Student: What is the target, and where does the antibody meet it?

Tutor: It is a DUF2778 domain-containing protein from Enterobacterales. The site spans a helix, a strand residue and neighbouring loops, mixing nonpolar patches with basic side chains. Every structure and binding effect we discuss is predicted by computation, and none is measured at the bench.

Student: The target sequence is: MAHWTYRQSTGELFRDNKFIERGYSGVLTNKNNPDREQVRGMGPIPRGTWKIGSTGTGNGPLTITLIHIRGNSYARDMSTFRMHGEKRHGTPGFASAGCIIMGPRTRLLVSNDHGALLEVIR

The starting antibody Fv is: VH: QVQLVESGGGVVQPGRSLRLSCAASGFTLSDSFMHWVRQAPGKGLEWVAVIYGLSNKKSYIESVKGRFTISRDNSKNTLYLQMNSLRVEDTAVYYCALTTFEDPGSIENWGQGTLVTVSS VL: DVVMTQSPLSLAVTLGQPASISCRSTQSLDDYDDGDPVNWFQQRPGQSPRRLIYKVSERDSGVPDRFSGSESGTDFTLKISRVEAEDVGLYYCMQGSQSPKTFGQGTKVEIK

In silico complex, binder last:
């Protein structure tokens, strides 16, 4: 089973220590800022252990649910975190209130590892 | 050059089964989303089923759930639709269709179609 | 399921004149789909569908520039600036942002 890692500070995603893509999580000055992970609705996905869940279409094609396993929740709703695509309208880079934004090729690869762990690190 | 060629259509009685095939070339089947879309005679297009790339995740319209199974054989670059418990309302031309992961909201390529007629 | 409603369902056009086909969705399509909520397809008589327009307004390879697509809210429009004889056939919009993908009812374009 693959082991995934997302680095908050760079937006980099790795599969078994192999670099896959640079995306982002969070918005405005909170985007990719580990020191802002506590900020509900704006900060990046909090550090901790997550699991790759089911794939659906809630935020467009290849929307992947991320299941919180361990780590500080900061009173954020941990059931709302997903990996999904960019917004169609507006400036690129503004699609996340905490979800991980990645391109469709990356989301396809992640979706193939349903049940694998995703470690979010600083 | 992408090519999609459907086969396996024919005339069958209600309650019987058919298996449709779609031979694909010009791309790697595992790197794409493959669909079946149908068109009843004189009617519009209706999306039926999809199989996602490497995940083998499948989705169907409600009217075919439990009766139809989409599958693929990556070694033969072939998509299948197993249609069981066929009904008269399943009568249609069935198209194999392709979505690349670069544009998952689209359907980029279509086959020529194969006719399935369900009648007593 | 998202319902896509096309209007008109039949359109008779004089050669060289413009044609316009609209498609309305029952819900917003545009937030999170990597930029492609609506496609338009052409089905010439006796043929399979062919993609004309993707990402609302982008012409597919080999599609003449007389075809264009646009949007306004939940309304989507396909325009043919000057209809030619080869444009006869059925036209479908499709939303692809939500499962299941759904098509409009189709618009038959004919020459008067």
């Amino acid at each position: 089973m693959a082991h995934w890692t997302y680095r908050q500070s760079t937006g980099e995603l790795f599969r078994d220590n192999k670099f896959i893509e640079r995306g982002y999580s969070g918005v405005l000055t909170n985007k990719n800022n580990p020191d802002r992970e506590q900020v509900r609705g704006m900060g990046p996905i909090p550090r901790g252990t997550w699991k790759i869940g089911s794939t659906g279409t809630g935020n467009g094609p290849l929307t992947i649910t991320l299941i919180h396993i361990r780590g500080n929740s900061y009173a954020r709703d941990m059931s709302t975190f997903r990996m999904h695509g960019e917004k169609r309208h507006g400036t690129p880079g503004f699609a996340s209130a905490g979800c991980i934004i990645m391109g469709p090729r990356t989301r396809l690869l992640v979706s193939n590892d349903h049940g694998a762990l995703l470690e979010v690190i600083r | 050059q992408v090519q999609l060629v459907e086969s396996g259509g024919g005339v069958v009685q209600p309650g019987r089964s058919l298996r449709l095939s779609c031979a694909a070339s010009g791309f790697t089947l595992s790197d794409s989303f493959m669909h079946w879309v149908r068109q009843a005679p004189g009617k519009g297009l209706e999306w039926v089923a999809v199989i996602y790339g490497l995940s083998n995740k499948k989705s169907y319209i409600e009217s075919v759930k439990g009766r139809f199974t989409i599958s693929r054989d990556n070694s033969k670059n072939t998509l299948y639709l197993q249609m069981n418990s066929l009904r008269v309302e399943d009568t249609a031309v069935y198209y194999c269709a392709l979505t690349t992961f670069e544009d998952p909201g689209s359907i980029e390529n279509w086959g020529q179609g194969t006719l399935v007629t369900v009648s007593s | 399921d998202v319902v896509m409603t096309q209007s008109p369902l039949s359109l008779a056009v004089t050669l060289g004149q413009p044609a316009s086909i609209s498609c309305r969705s029952t819900q917003s399509l545009d937030d999170y789909d990597d930029g492609d909520p609506v496609n338009w397809f052409q089905q010439r008589p006796g043929q399979s569908p062919r993609r004309l327009i993707y990402k609302v307004s982008e012409r597919d390879s080999g599609v003449p520039d007389r075809f264009s697509g646009s949007e306004s809210g939940t309304d989507f429009t396909l325009k043919i600036s000057r209809v030619e004889a080869e444009d006869v056939g059925l036209y479908y919009c499709m939303q692809g942002s939500q499962s299941p993908k759904t098509f409009g009812q189709g618009t038959k374009v004919e020459i008067k």

Numbering runs sequentially along each chain, and residues not called heavy or light are the target's. What does heavy S55Q/light D34F do?

Tutor: The predicted effect is negative against the baseline, meaning the best design so far. In the starting Fv, heavy Ser55 makes a backbone hydrogen bond to Asn112, while light Asp34 bonds to the Glu86 backbone and forms a salt bridge with Arg107. Phenylalanine cannot do the aspartate's job, but the variant has no reliable pose and neither edit is isolated.

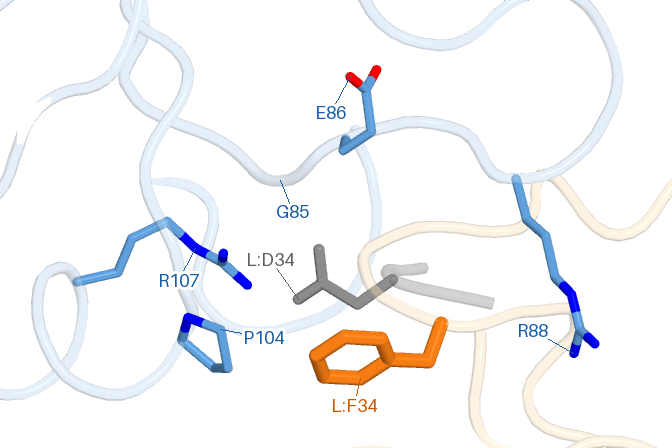
Light D34F near Glu86 and Arg107, with the old side chain gray, the new one orange and target residues blue. Here and below, any dashes link polar atoms that lie close in one sampled model; the text goes by what most predictions agree on, which may be fewer bonds.

Student: What about heavy G53Q/light G96F?

Tutor: Its predicted effect is negative. Heavy Gly53 has no consistent contact, and light Gly96 only grazes Pro61. Larger side chains may crowd their loops, though the variant's placement is uncertain.

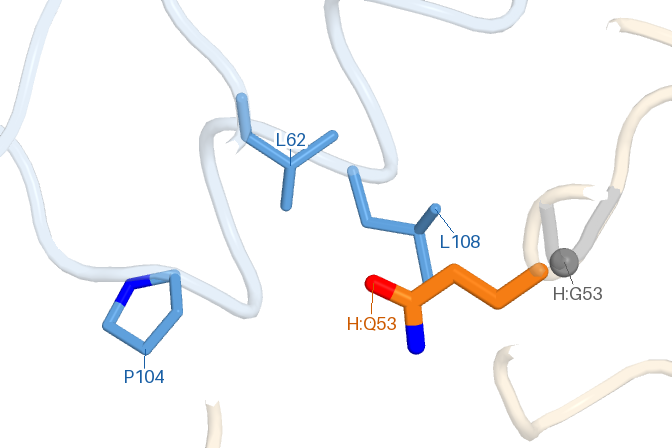
Heavy G53Q laid onto the baseline pose, near Leu62, Pro104 and Leu108.

Student: And light L29Y?

Tutor: That is also predicted to be negative. Light Leu29, in CDR-L1, makes no lasting contact and the variant has no dependable pose, so contacts offer no explanation.

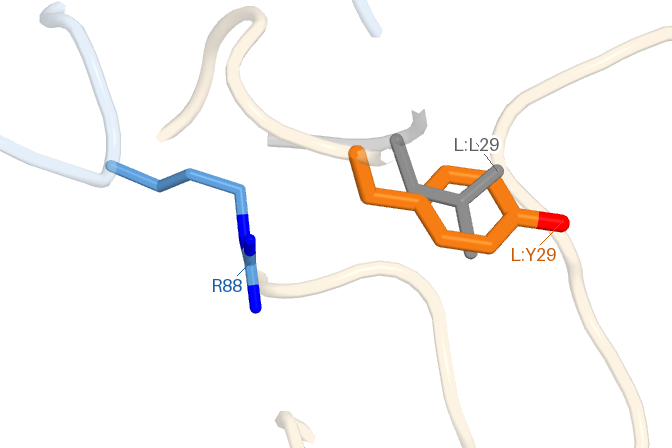
Light L29Y beside target Arg88.

Student: How does heavy S55I fare?

Tutor: The predicted effect is positive, and it becomes the baseline. This CDR-H2 position trades its backbone hydrogen bond to Asn112 for packing against that residue. Heavy Tyr52 gains packing on Leu62, heavy Lys57 on Ser111 and light Tyr32 on Gly85. Heavy Phe33 loses Leu108, and heavy Lys57 loses its bond to the Thr55 backbone. The branched nonpolar side chain may encourage a snugger overall fit.

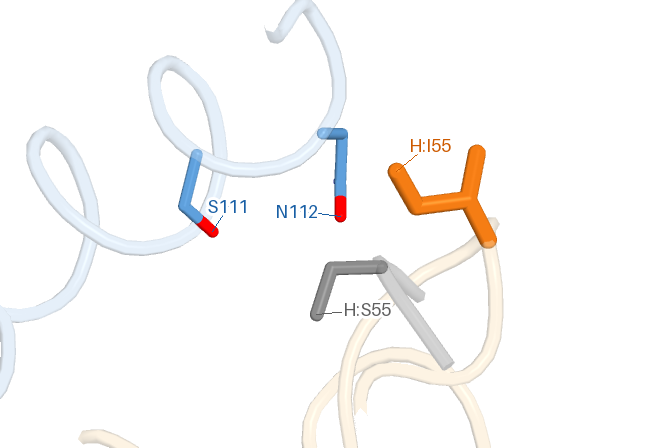
Heavy S55I with target Ser111 and Asn112.

Student: What happens with light Y32D/P37T?

Tutor: The predicted effect is strongly negative. Light Tyr32 lies against Asn59, His84, Gly85, Glu86, Lys87 and Ala95, and light Pro37 rests on Arg88. Replacing both rings with small polar groups probably sacrifices packing, although the variant cannot be placed reliably.

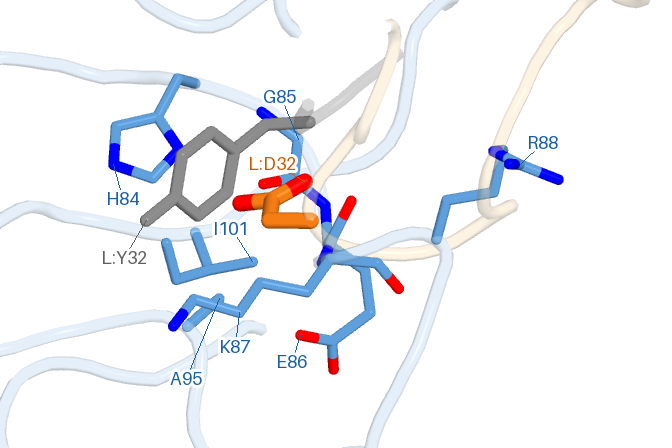
Light Y32D laid onto the baseline pose, near His84, Glu86 and Lys87.

Student: And light Y32W?

Tutor: It comes out negative in the prediction. Tryptophan remains aromatic but may be too bulky for the loop surface that tyrosine covers. No trustworthy pose confirms that.

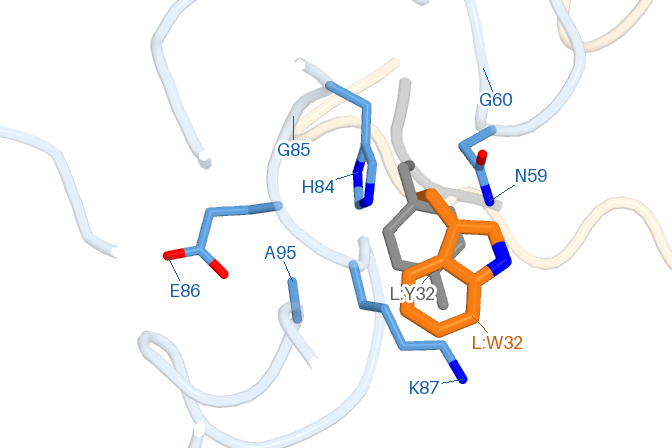
Light Y32W among target Asn59, His84 and Lys87.

Student: What does heavy F101V do?

Tutor: It has a positive predicted effect and is carried forward. Heavy Phe101, in CDR-H3, packs against Arg105, whereas valine meets Pro104, Arg105 and Leu108. Heavy Glu102 also gains a salt bridge to Arg105, though heavy Ile55 loses its packing on Asn112. The compact side chain seems to let the loop settle against the helix.

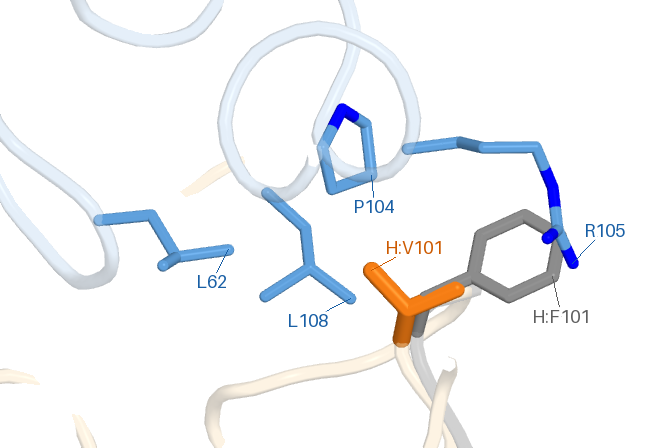
Heavy F101V with target Leu62, Pro104, Arg105 and Leu108.

Student: How about heavy K57Y?

Tutor: The predicted effect is large and negative. Heavy Lys57 lies along Thr55 and Ser111, while tyrosine only brushes Thr55. Light Ser99 gains contact with Thr57, but heavy Leu54 loses its backbone hydrogen bond to Asn112. A slender, flexible chain apparently fits better than a rigid ring.

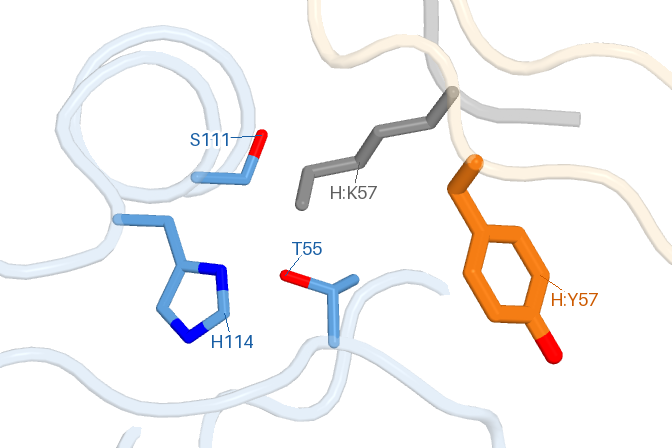
Heavy K57Y near target Thr55, Ser111 and His114.

Student: And heavy G53F?

Tutor: Strongly negative, by the prediction. The glycine skims Leu108 and Asn112, but phenylalanine finds no stable contact. Heavy Leu54 loses its bond to Asn112, and heavy Lys57 its packing on Thr55 and Ser111. Heavy Ile55 regains Asn112 and heavy Lys57 bonds to the Thr55 backbone, suggesting that the bulk shifts CDR-H2 into a less favorable arrangement.

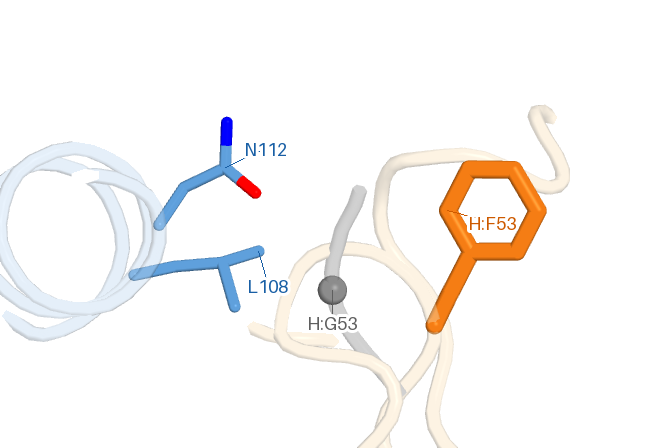
Heavy G53F beside target Leu108 and Asn112.

Student: What comes of heavy S30N/light L29Y?

Tutor: The pair's predicted effect is positive, so both join the baseline. Before and after, heavy position 30 only grazes Leu108, as light position 29 does Arg88. Elsewhere, light Gln98 gains a hydrogen bond to the Thr57 backbone, so the benefit may be indirect. Light L29Y alone is negative on the starting Fv, but the baseline differs here, so neither edit can take the credit.

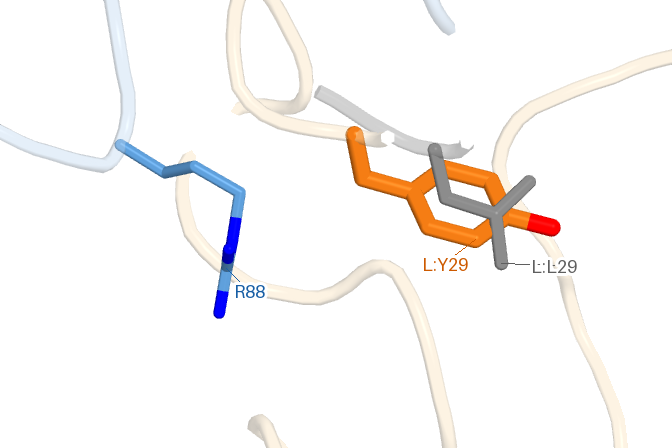
Light L29Y with target Arg88.

Student: What about light Y32D by itself?

Tutor: Its predicted effect is strongly negative, with no reliable pose. A short, charged aspartate probably cannot replace the ring's packing across Asn59, His84, Gly85, Lys87 and Ala95, even with that lysine nearby.

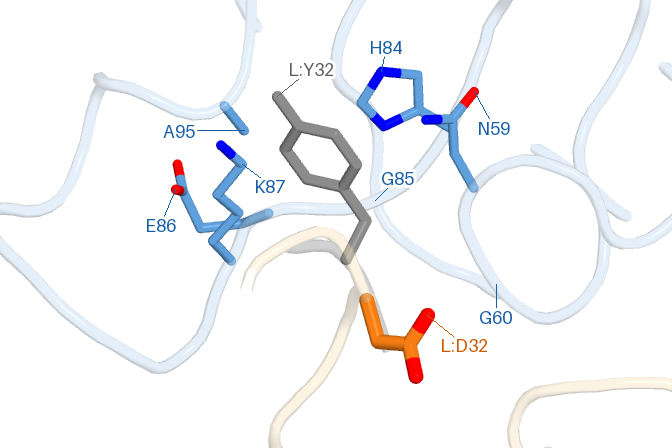
Light Y32D among target Asn59, His84, Lys87 and Ala95.

Student: And heavy V101N/light Y32D?

Tutor: Again the predicted effect is strongly negative, and the pose is unresolved. A polar amide replaces the valine that meets Pro104, Arg105 and Leu108. Since light Y32D is very costly alone, the asparagine's share is unknown.

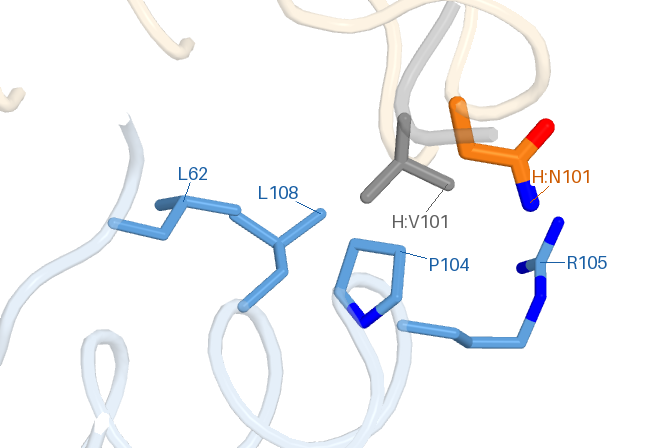
Heavy V101N laid onto the baseline pose, near Pro104, Arg105 and Leu108.

Student: How does light D30S/Y32K do?

Tutor: A large negative effect is predicted. Light Asp30 only skirts Lys87, Arg88 and His89, whereas the tyrosine packs broadly. Losing the ring could hurt, as could extra positive charge beside a basic loop, but the edits come together and the placement is uncertain.

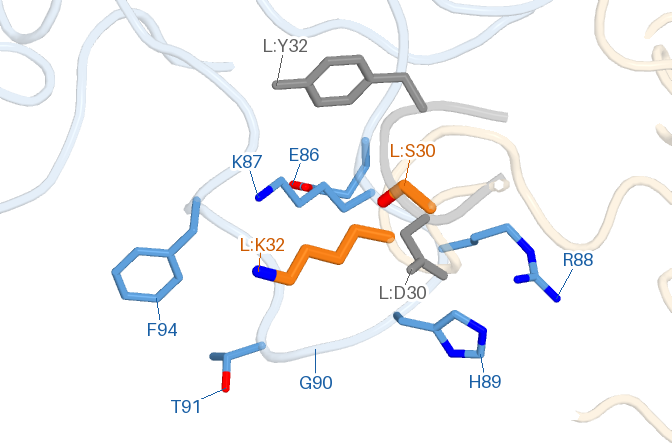
Light D30S/Y32K laid onto the baseline pose, near Lys87, Arg88 and His89.

Student: What of heavy Y52L/light Y32M?

Tutor: The predicted effect is negative. Heavy Leu52 loses the tyrosine's faint contacts with Thr55, Leu62 and Leu108. Light Met32 keeps Asn59 and bonds backbone to backbone with Arg88, but gives up the ring's other packing. Light Asp33 gains Asn59 and heavy Ile55 regains Asn112, while heavy Leu54 loses its hydrogen bond and heavy Lys57 its packing. Either edit could drive this rearrangement.

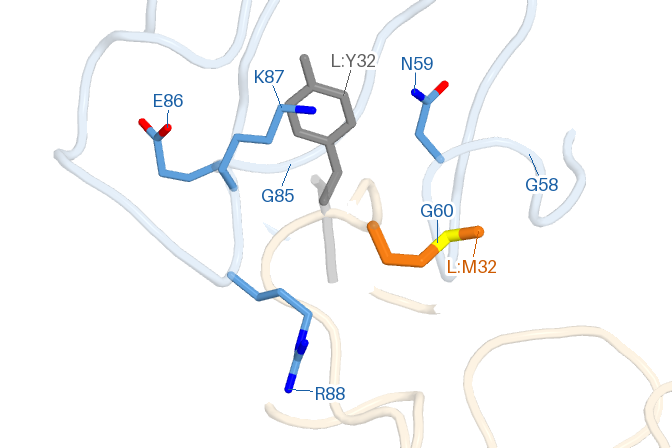
Light Y32M with target Asn59, Lys87 and Arg88.

Student: And heavy K57Y on the present baseline?

Tutor: Here too the predicted effect is strongly negative. Tyrosine now hydrogen-bonds to the Thr55 backbone, but the lysine's packing on Thr55 and Ser111 disappears, as does that of heavy Leu54 on Asn112. The bond seems poor compensation.

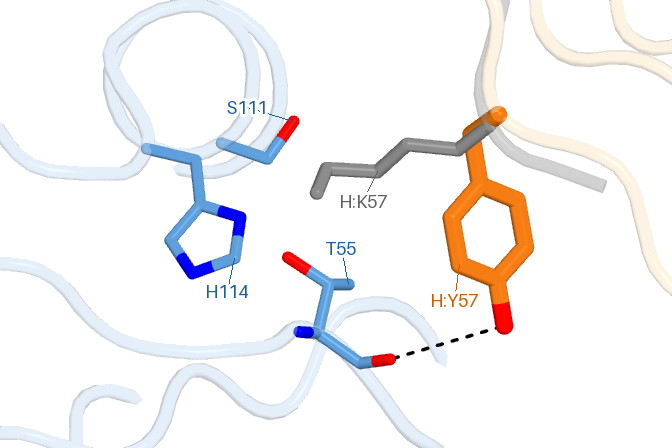
Heavy K57Y beside target Thr55, Ser111 and His114.

Student: What does light D33E do?

Tutor: The prediction shows a negative effect. Light Asp33 brushes Gly60, Pro61, Glu86 and Arg88, while the longer glutamate keeps the charge and packs against Arg88. These contacts do not explain the decline.

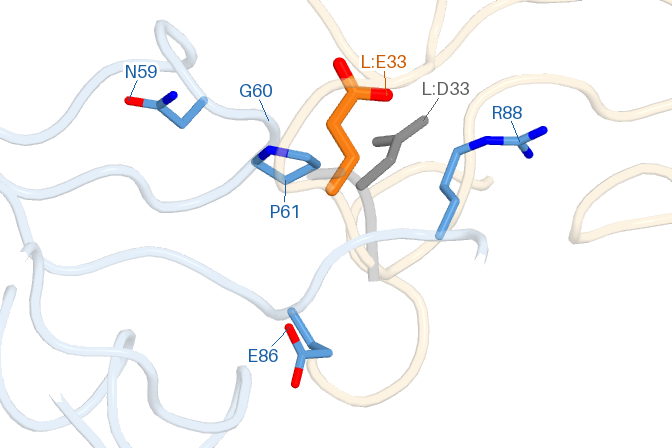
Light D33E near target Gly60, Pro61, Glu86 and Arg88.

Student: And light S97D?

Tutor: Its predicted effect is strongly negative. Light Ser97, in CDR-L3, sits at the edge of Thr57, Gly60 and Pro61. A carboxylate may be poorly tolerated beside that uncharged loop, though no dependable pose shows it.

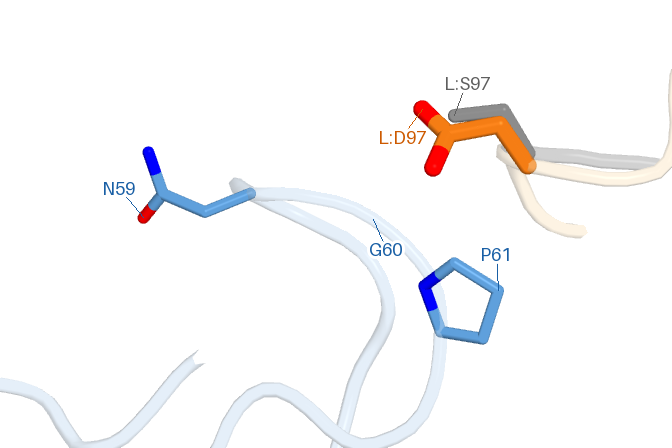
Light S97D laid onto the baseline pose, near Asn59, Gly60 and Pro61.

Student: Which design is best overall?

Tutor: The one carrying heavy S30N/S55I/F101V and light L29Y. Its predicted effect relative to the start is strongly positive, and its interface is modelled with confidence.

Its sequence is: VH: QVQLVESGGGVVQPGRSLRLSCAASGFTLNDSFMHWVRQAPGKGLEWVAVIYGLINKKSYIESVKGRFTISRDNSKNTLYLQMNSLRVEDTAVYYCALTTVEDPGSIENWGQGTLVTVSS VL: DVVMTQSPLSLAVTLGQPASISCRSTQSYDDYDDGDPVNWFQQRPGQSPRRLIYKVSERDSGVPDRFSGSESGTDFTLKISRVEAEDVGLYYCMQGSQSPKTFGQGTKVEIK

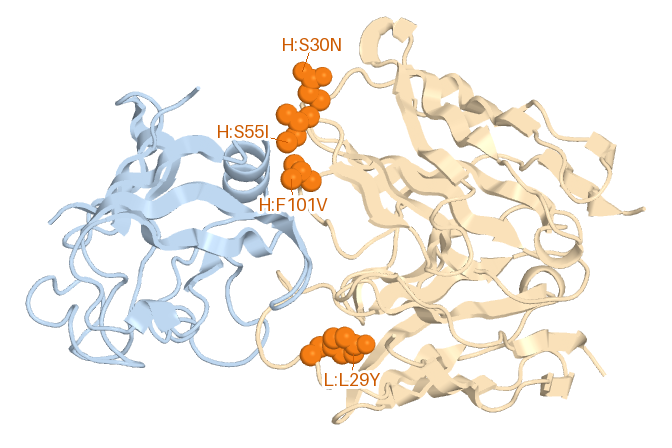
The whole final complex, with the target pale blue, the binder pale orange and side chains that differ from the start as orange spheres.

Student: So what does this target want from a binder?

Tutor: At the helix, the predictions favor compact nonpolar packing: heavy Val101 on Pro104, Arg105 and Leu108, and heavy Leu54 on Asn112, with heavy Ile55 perhaps helping indirectly. Flexible heavy Lys57 spans Thr55 and Ser111.

At the loops, they favor tyrosine at light 32, spread across Asn59 and the His84 region. Heavy Phe33 covers Leu62, heavy Pro104 meets Pro61, light Pro37 rests on Arg88, and light Gln98 and light Ser99 hydrogen-bond to Thr57. Acidic side chains answer the arginines: heavy Asp31 and heavy Glu102 pair with Arg105, light Asp34 with Arg107, and light Glu71, in the framework, with Arg88.

The predictions disfavor replacing light Tyr32, putting rings at heavy 53 or heavy 57, lengthening light Asp33 and placing an acid at light 97.